# Reading a minibinder interface on an OsmC family protein

The surface our binder covers belongs to an OsmC family protein from Bacillota. It consists of helices, where lysines and arginines surround nonpolar side chains, and a glycine-rich loop near the C-terminus. The binder is a helical protein of 85 residues.

Target sequence: MRHGTVRWQGGSRYVGANDLGLEVPFQGAPREGERREAPSPKDLVLLGLGGCTAVDVVEILHKMRQPLGSLAIDLEAEEPDEHPKVFTQVRLVYRLEGHGLDPERAVRAVALSQQKYCGVSAMIGRTAAIHYAVEVNGQRVYEGTAGVGAATGEGVDGGGTPR

Starting binder: SNYSPRDRRFFEEAFQRAIDLFGYDEEEVRRLSPSDLTMFLEMAIDELREVLNEAGITDRRERRRLFRDFRRFLREFRREVEASQ

Co-folded model of the target and the binder:
Amino acid sequence: MRHGTVRWQGGSRYVGANDLGLEVPFQGAPREGERREAPSPKDLVLLGLGGCTAVDVVEILHKMRQPLGSLAIDLEAEEPDEHPKVFTQVRLVYRLEGHGLDPERAVRAVALSQQKYCGVSAMIGRTAAIHYAVEVNGQRVYEGTAGVGAATGEGVDGGGTPR
Amino acid sequence: SNYSPRDRRFFEEAFQRAIDLFGYDEEEVRRLSPSDLTMFLEMAIDELREVLNEAGITDRRERRRLFRDFRRFLREFRREVEASQ
């Protein structure tokens, strides 16, 4: 079971904490006289997507014995003008660097995260189209999709993961 | 389970592609932790998609059957590995 708390701190400011008391500040729309000093709740959703898949990709590439030197993910989300302003399109660019890093293995690691491992991607993908690109050592090597409108649900578990 | 020679060839190819991607040999696969074995087997399922694409298997019903059968194939492999430990 996963637990967390959110406390209002006054004004538009909030703090979230997990089971270990590790904290993340965030902020609603700034009120009169306030500045934007922390991410919005929806910023945290987008960053949570990026973090979830980044953890997968690093772990999978480590298990594939790949020489990953750095990973960055650029994230964008589109929202409608009218409420509720759900994410309708999300774009990720995985920027992987490493001397000797194999592009095919990088693409396979990203694909496994998006198609199976990333729970946040699965959650967001119920309402958003997810577009992603993979860059290895500065070269675009793959573009893929997940979520709403993706070409396949194949391999997605409808009957259980092998045990 | 009785798979056609063609279907078994697809399954064995997908499995071998996952072995190659991870840099394992066959004995290493049998010694993987439960979580690492799961990751490997999920990669094999993803590789089947590519194998079927390259083979020109486009019919949705046939592809669903092949994925279902491959999951069964992999469950049998997993049980075999677990029984030897």

Every structure and outcome here comes from computation, with nothing measured at the bench. We compare each mutant with the parent sequence, meaning the best design up to that point.

## 1. F22L and M39Y

Binder F22, in helix 1, rests against target K63 and M64. M39, in helix 3, touches target E59, I60, K63 and Y117. The mutant is predicted to bind much more weakly, and no reliable complex emerges. Leucine may cover too little, or tyrosine may crowd its site.

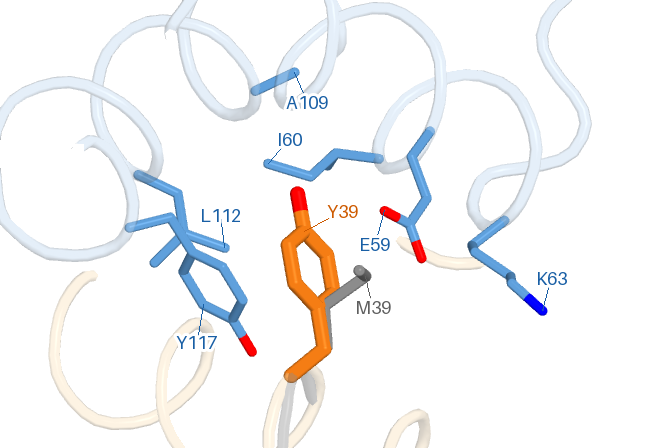
M39Y overlaid on the parent's pose near target I60, K63 and Y117, with the old side chain gray, the new one orange and target residues blue. Dashes in these pictures mark polar contacts in a single prediction; the description keeps to bonds found in a majority of the models.

## 2. E42I and E47W

In helix 3, E42 forms a salt bridge with target K116 and touches Y117, while E47 pairs with target R108. Predicted binding is weaker. The new side chains keep those neighbours but cannot form salt bridges, which probably explains the decline, although binder D46 picks up a bridge to R108.

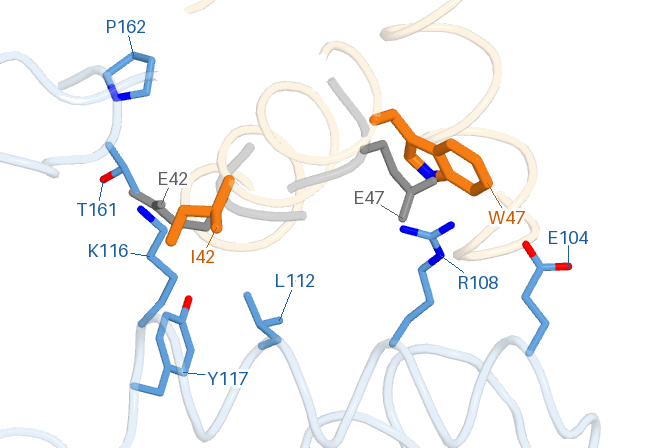
E42I and E47W with target R108, K116 and Y117.

## 3. E42K and E47Y

We edit the same glutamates, the partners of target K116 and R108. This mutant is predicted to bind far more weakly and cannot be placed with confidence. Both acids are gone, and a lysine facing K116 may add repulsion.

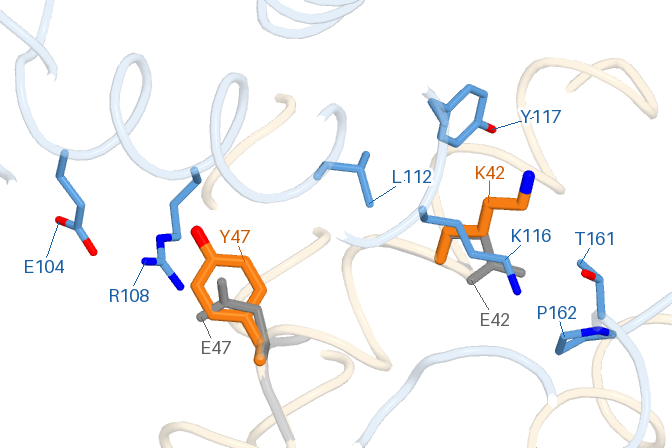
E42K and E47Y overlaid on the parent's pose near target R108, K116 and Y117.

## 4. E42D and E47D

Here the side chains facing target K116 and R108 each shorten by a carbon. The mutant is predicted to bind more tightly and becomes the parent sequence. Both salt bridges survive, binder D42 adds a hydrogen bond to target Y117, and binder D46 pairs with R108. A shorter acid may sit better here, though we cannot credit either edit alone.

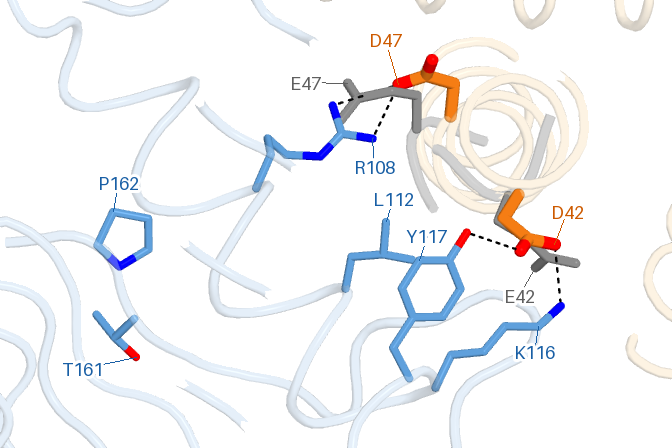
E42D and E47D with target R108, K116 and Y117.

## 5. D36Q and R63Y

Binder D36, in helix 3, pairs with target K63 and lies near the like-charged E59. Binder R63, in helix 4, pairs with target E154. We get much weaker predicted binding. Q36 still touches K63, and Y63 lies against target G155, but neither makes a salt bridge. Losing one or both charge pairs is the likely cost.

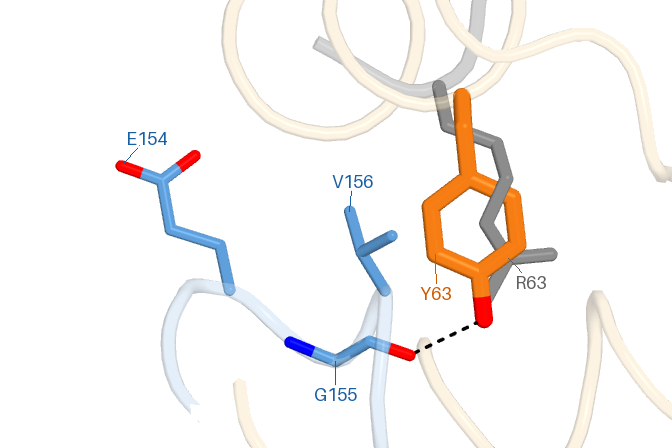
R63Y with target E154, G155 and V156.

## 6. F22S and M39A

We return to F22, against target K63 and M64, and M39, among target E59, I60, K63 and Y117. The mutant is expected to bind far more weakly. There is no dependable structure to inspect, but such small side chains would plausibly leave nonpolar surface uncovered.

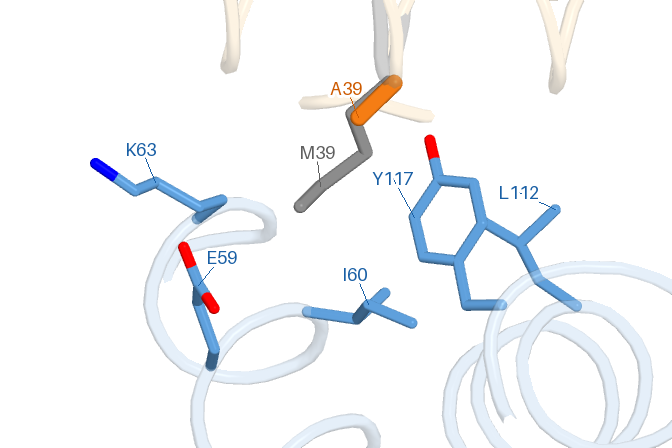
M39A overlaid on the parent's pose near target I60, K63 and Y117.

## 7. D36L and R63K

These edits again replace the partners of target K63 and E154. Predicted binding is much weaker, with no trustworthy placement. Since lysine keeps the positive charge at binder position 63, suspicion falls on the loss of D36, although lysine's shorter reach could also matter.

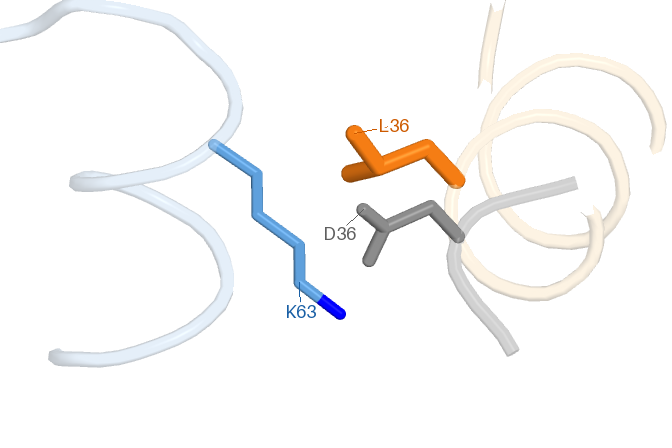
D36L beside target K63.

## 8. D46V and D47E

Both aspartates, in helix 3, form salt bridges with target R108. The mutant is predicted to bind more tightly, and we carry both edits forward. E47 keeps its bridge, while V46 settles against target L112. Perhaps position 46 is better spent on nonpolar contact when other acids already serve R108, though the return to glutamate may contribute.

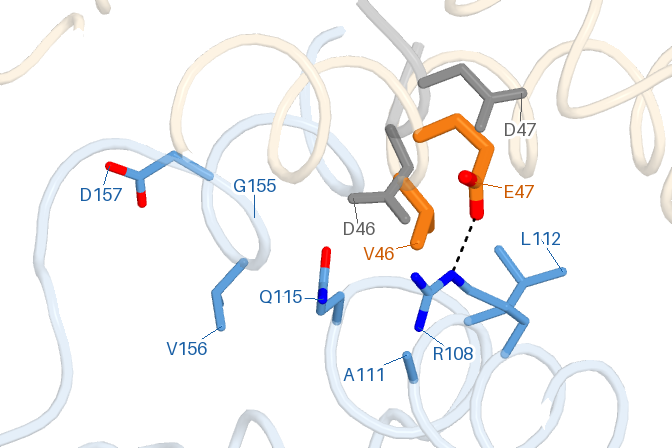
D46V and D47E with target R108, A111, L112 and Q115.

## 9. D20Y and M43W

D20, in helix 1, hydrogen-bonds through its backbone to target R105. M43, in helix 3, nestles among target M64, R108 and L112. Binding is predicted to be far weaker, and the arrangement of the complex is uncertain. Tryptophan may be too bulky for the methionine's space, but we cannot exclude an effect of the tyrosine.

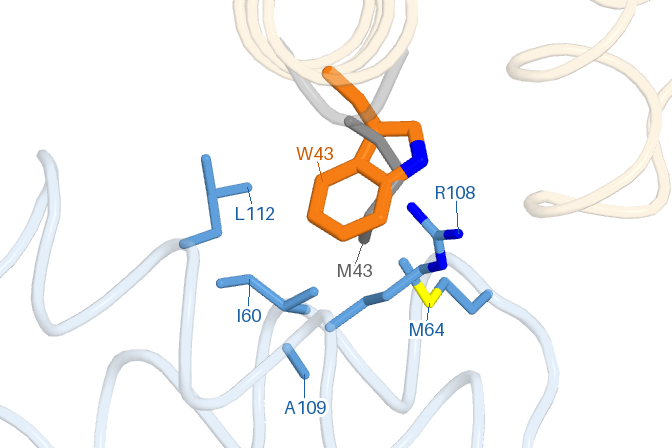
M43W with target I60, M64, R108 and L112.

## 10. F40L and E50V

In helix 3, F40 has no consistent contact with the target, while E50 leans on target R108 and forms a salt bridge with it. This mutant is predicted to bind more tightly, making it the parent sequence. L40 also lacks a consistent contact, V50 only grazes R108, and binder R17 now lies near that like-charged arginine. The contacts do not explain the gain.

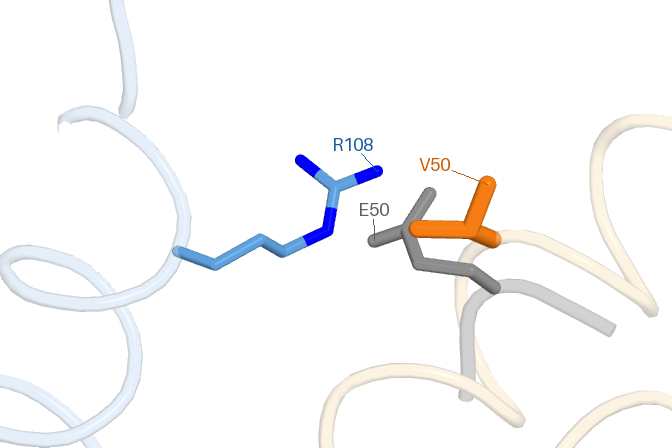
E50V beside target R108.

## 11. L21F and E47W

L21, in helix 1, lies against target E104 and R108, with a backbone hydrogen bond to R105. Binder E47 pairs with R108. The prediction is much weaker binding, without a reliable complex. Larger rings may crowd R108, and once again a mutant lacking an acid at position 47 fares poorly.

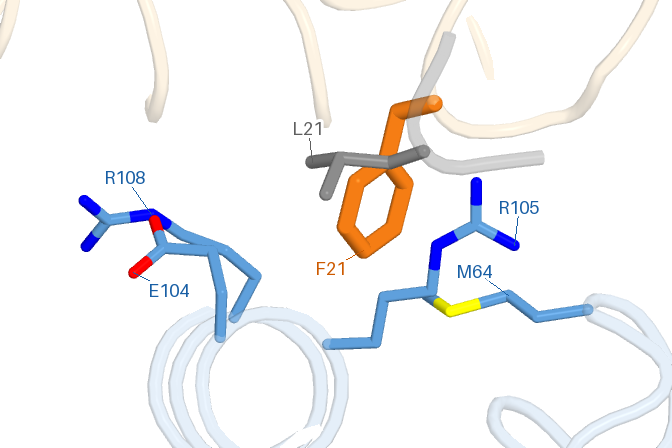
L21F with target M64, E104, R105 and R108.

## 12. V50N and F67L

V50 grazes target R108, and F67, in helix 4, rests on target E154. Predicted binding is about the same, so the parent sequence stays. N50 likewise only brushes R108, and L67 still reaches E154, suggesting that neither site demands its present side chain.

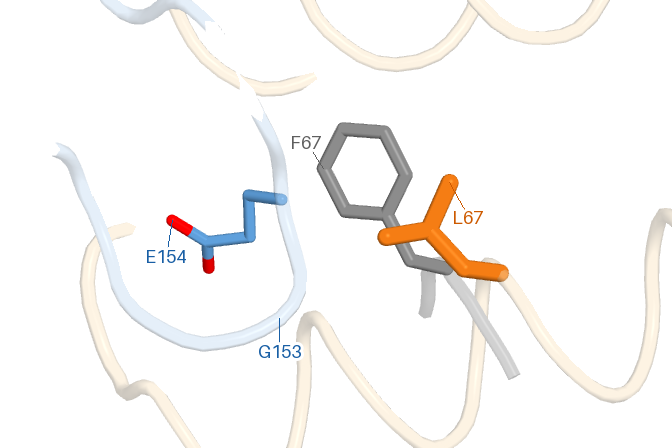
F67L with target G153 and E154.

## 13. D20N and D25T

D20 bonds through its backbone to target R105, while D25, in a binder loop, has no lasting target contact. The mutant is predicted to bind about as tightly and is set aside. N20 keeps the hydrogen bond and T25 finds no partner, so neither charge appears necessary.

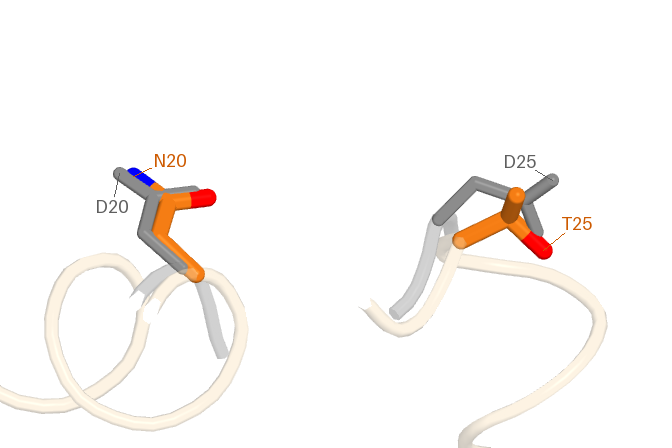
D20N and D25T, with no target residue near enough to draw.

## 14. R17Q and F67L

R17, in helix 1, sits near the positive charge of target R108, and F67 touches target E154. Predicted binding is essentially unchanged, and we keep the parent sequence. Q17 removes the like-charge encounter, while L67 only skims E154. Either that repulsion matters little or small effects cancel.

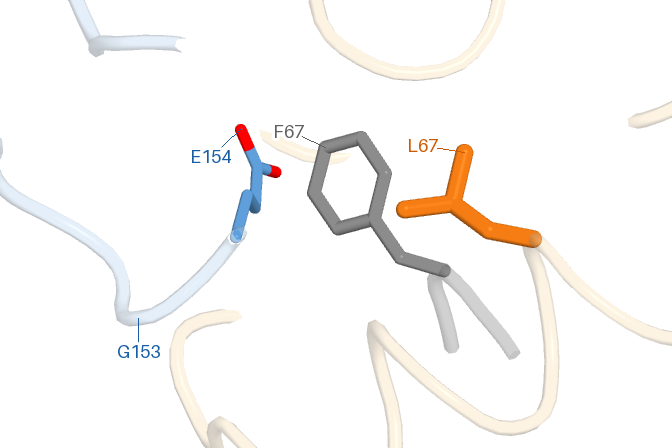
F67L beside target G153 and E154.

## 15. V46L and V50I

V46 touches target L112, and V50 just reaches target R108. The mutant is expected to bind much as before, so neither edit is kept. L46 spreads across target A111, L112, Q115 and V156, and I50 meets R108 more fully. The broader contact brings no evident benefit, perhaps because valine already covers what matters.

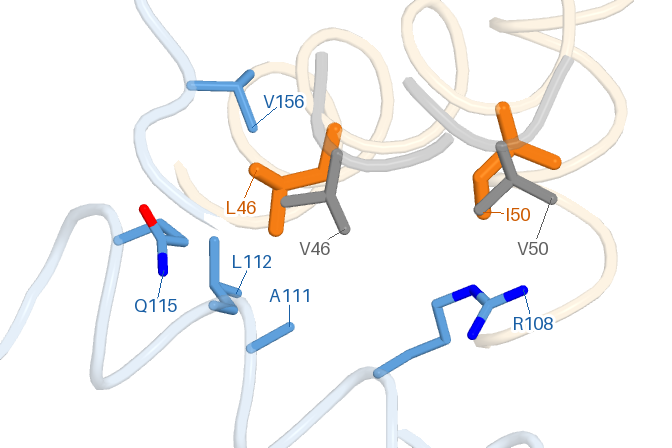
V46L and V50I with target R108, A111, L112, Q115 and V156.

## 16. D20N and E80R

D20 makes its backbone bond to target R105, and E80, in helix 4, has no regular target partner. Predicted binding holds level, and the parent sequence remains. The bond persists with N20, and R80 stays out of steady contact, which probably explains why the charge reversal is tolerated.

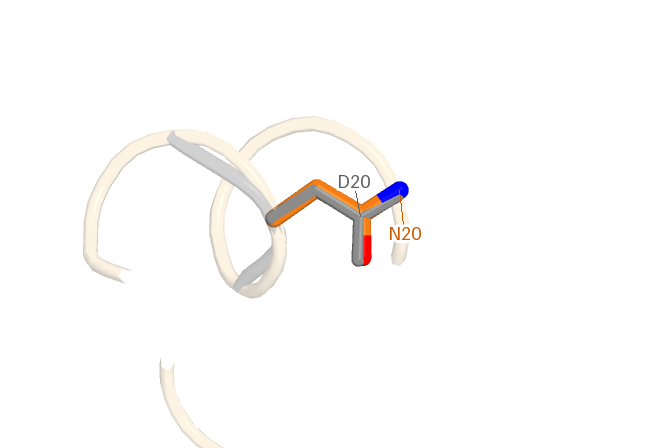
D20N, with no target residue within drawing distance.

## 17. E28D and R63M

E28, in helix 2, brushes target R65, while binder R63 forms a salt bridge with target E154. The mutant is predicted to bind about equally well and is not adopted. Neither new residue holds a target contact, and binder R49 also loses its bridge to E154. Those bridges seem dispensable, which strengthens the inference that losing D36 hurts mutants 5 and 7.

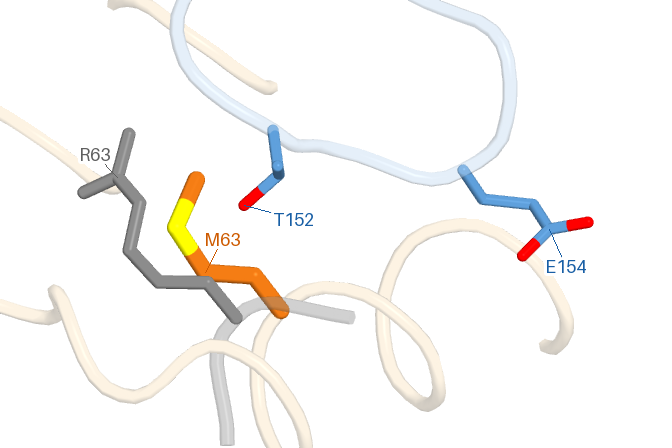
R63M with target T152 and E154.

## What this target wants from a binder

The best design is mutant 10, predicted to bind far more tightly than the start, in a confidently modelled complex. It carries F40L, E42D, D46V and E50V, with position 47 back at glutamate.

Final binder: SNYSPRDRRFFEEAFQRAIDLFGYDEEEVRRLSPSDLTMLLDMAIVELRVVLNEAGITDRRERRRLFRDFRRFLREFRREVEASQ

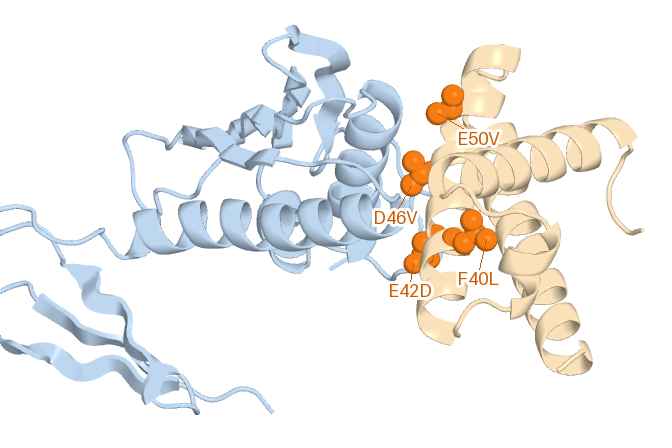
The final complex, with the target pale blue, the binder pale orange and side chains that differ from the start as orange spheres.

The predictions favor a helix 3 that offers acids to the target's basic residues: D36 to K63, D42 to K116 (with a hydrogen bond to Y117), and E47 to R108. Between these they favor medium-sized nonpolar side chains, with M39 against target I60 and Y117, and M43 and V46 against target L112. In helix 1, they favor keeping L21 beside target R108 and F22 over target K63 and M64.

Binder positions 50, 63 and 67 look more forgiving. Because the edits come in pairs, each assignment is an inference. The pattern argues against removing the acids at 36, 42 and 47, shrinking F22 or M39, and placing aromatic rings at 21, 39 or 43.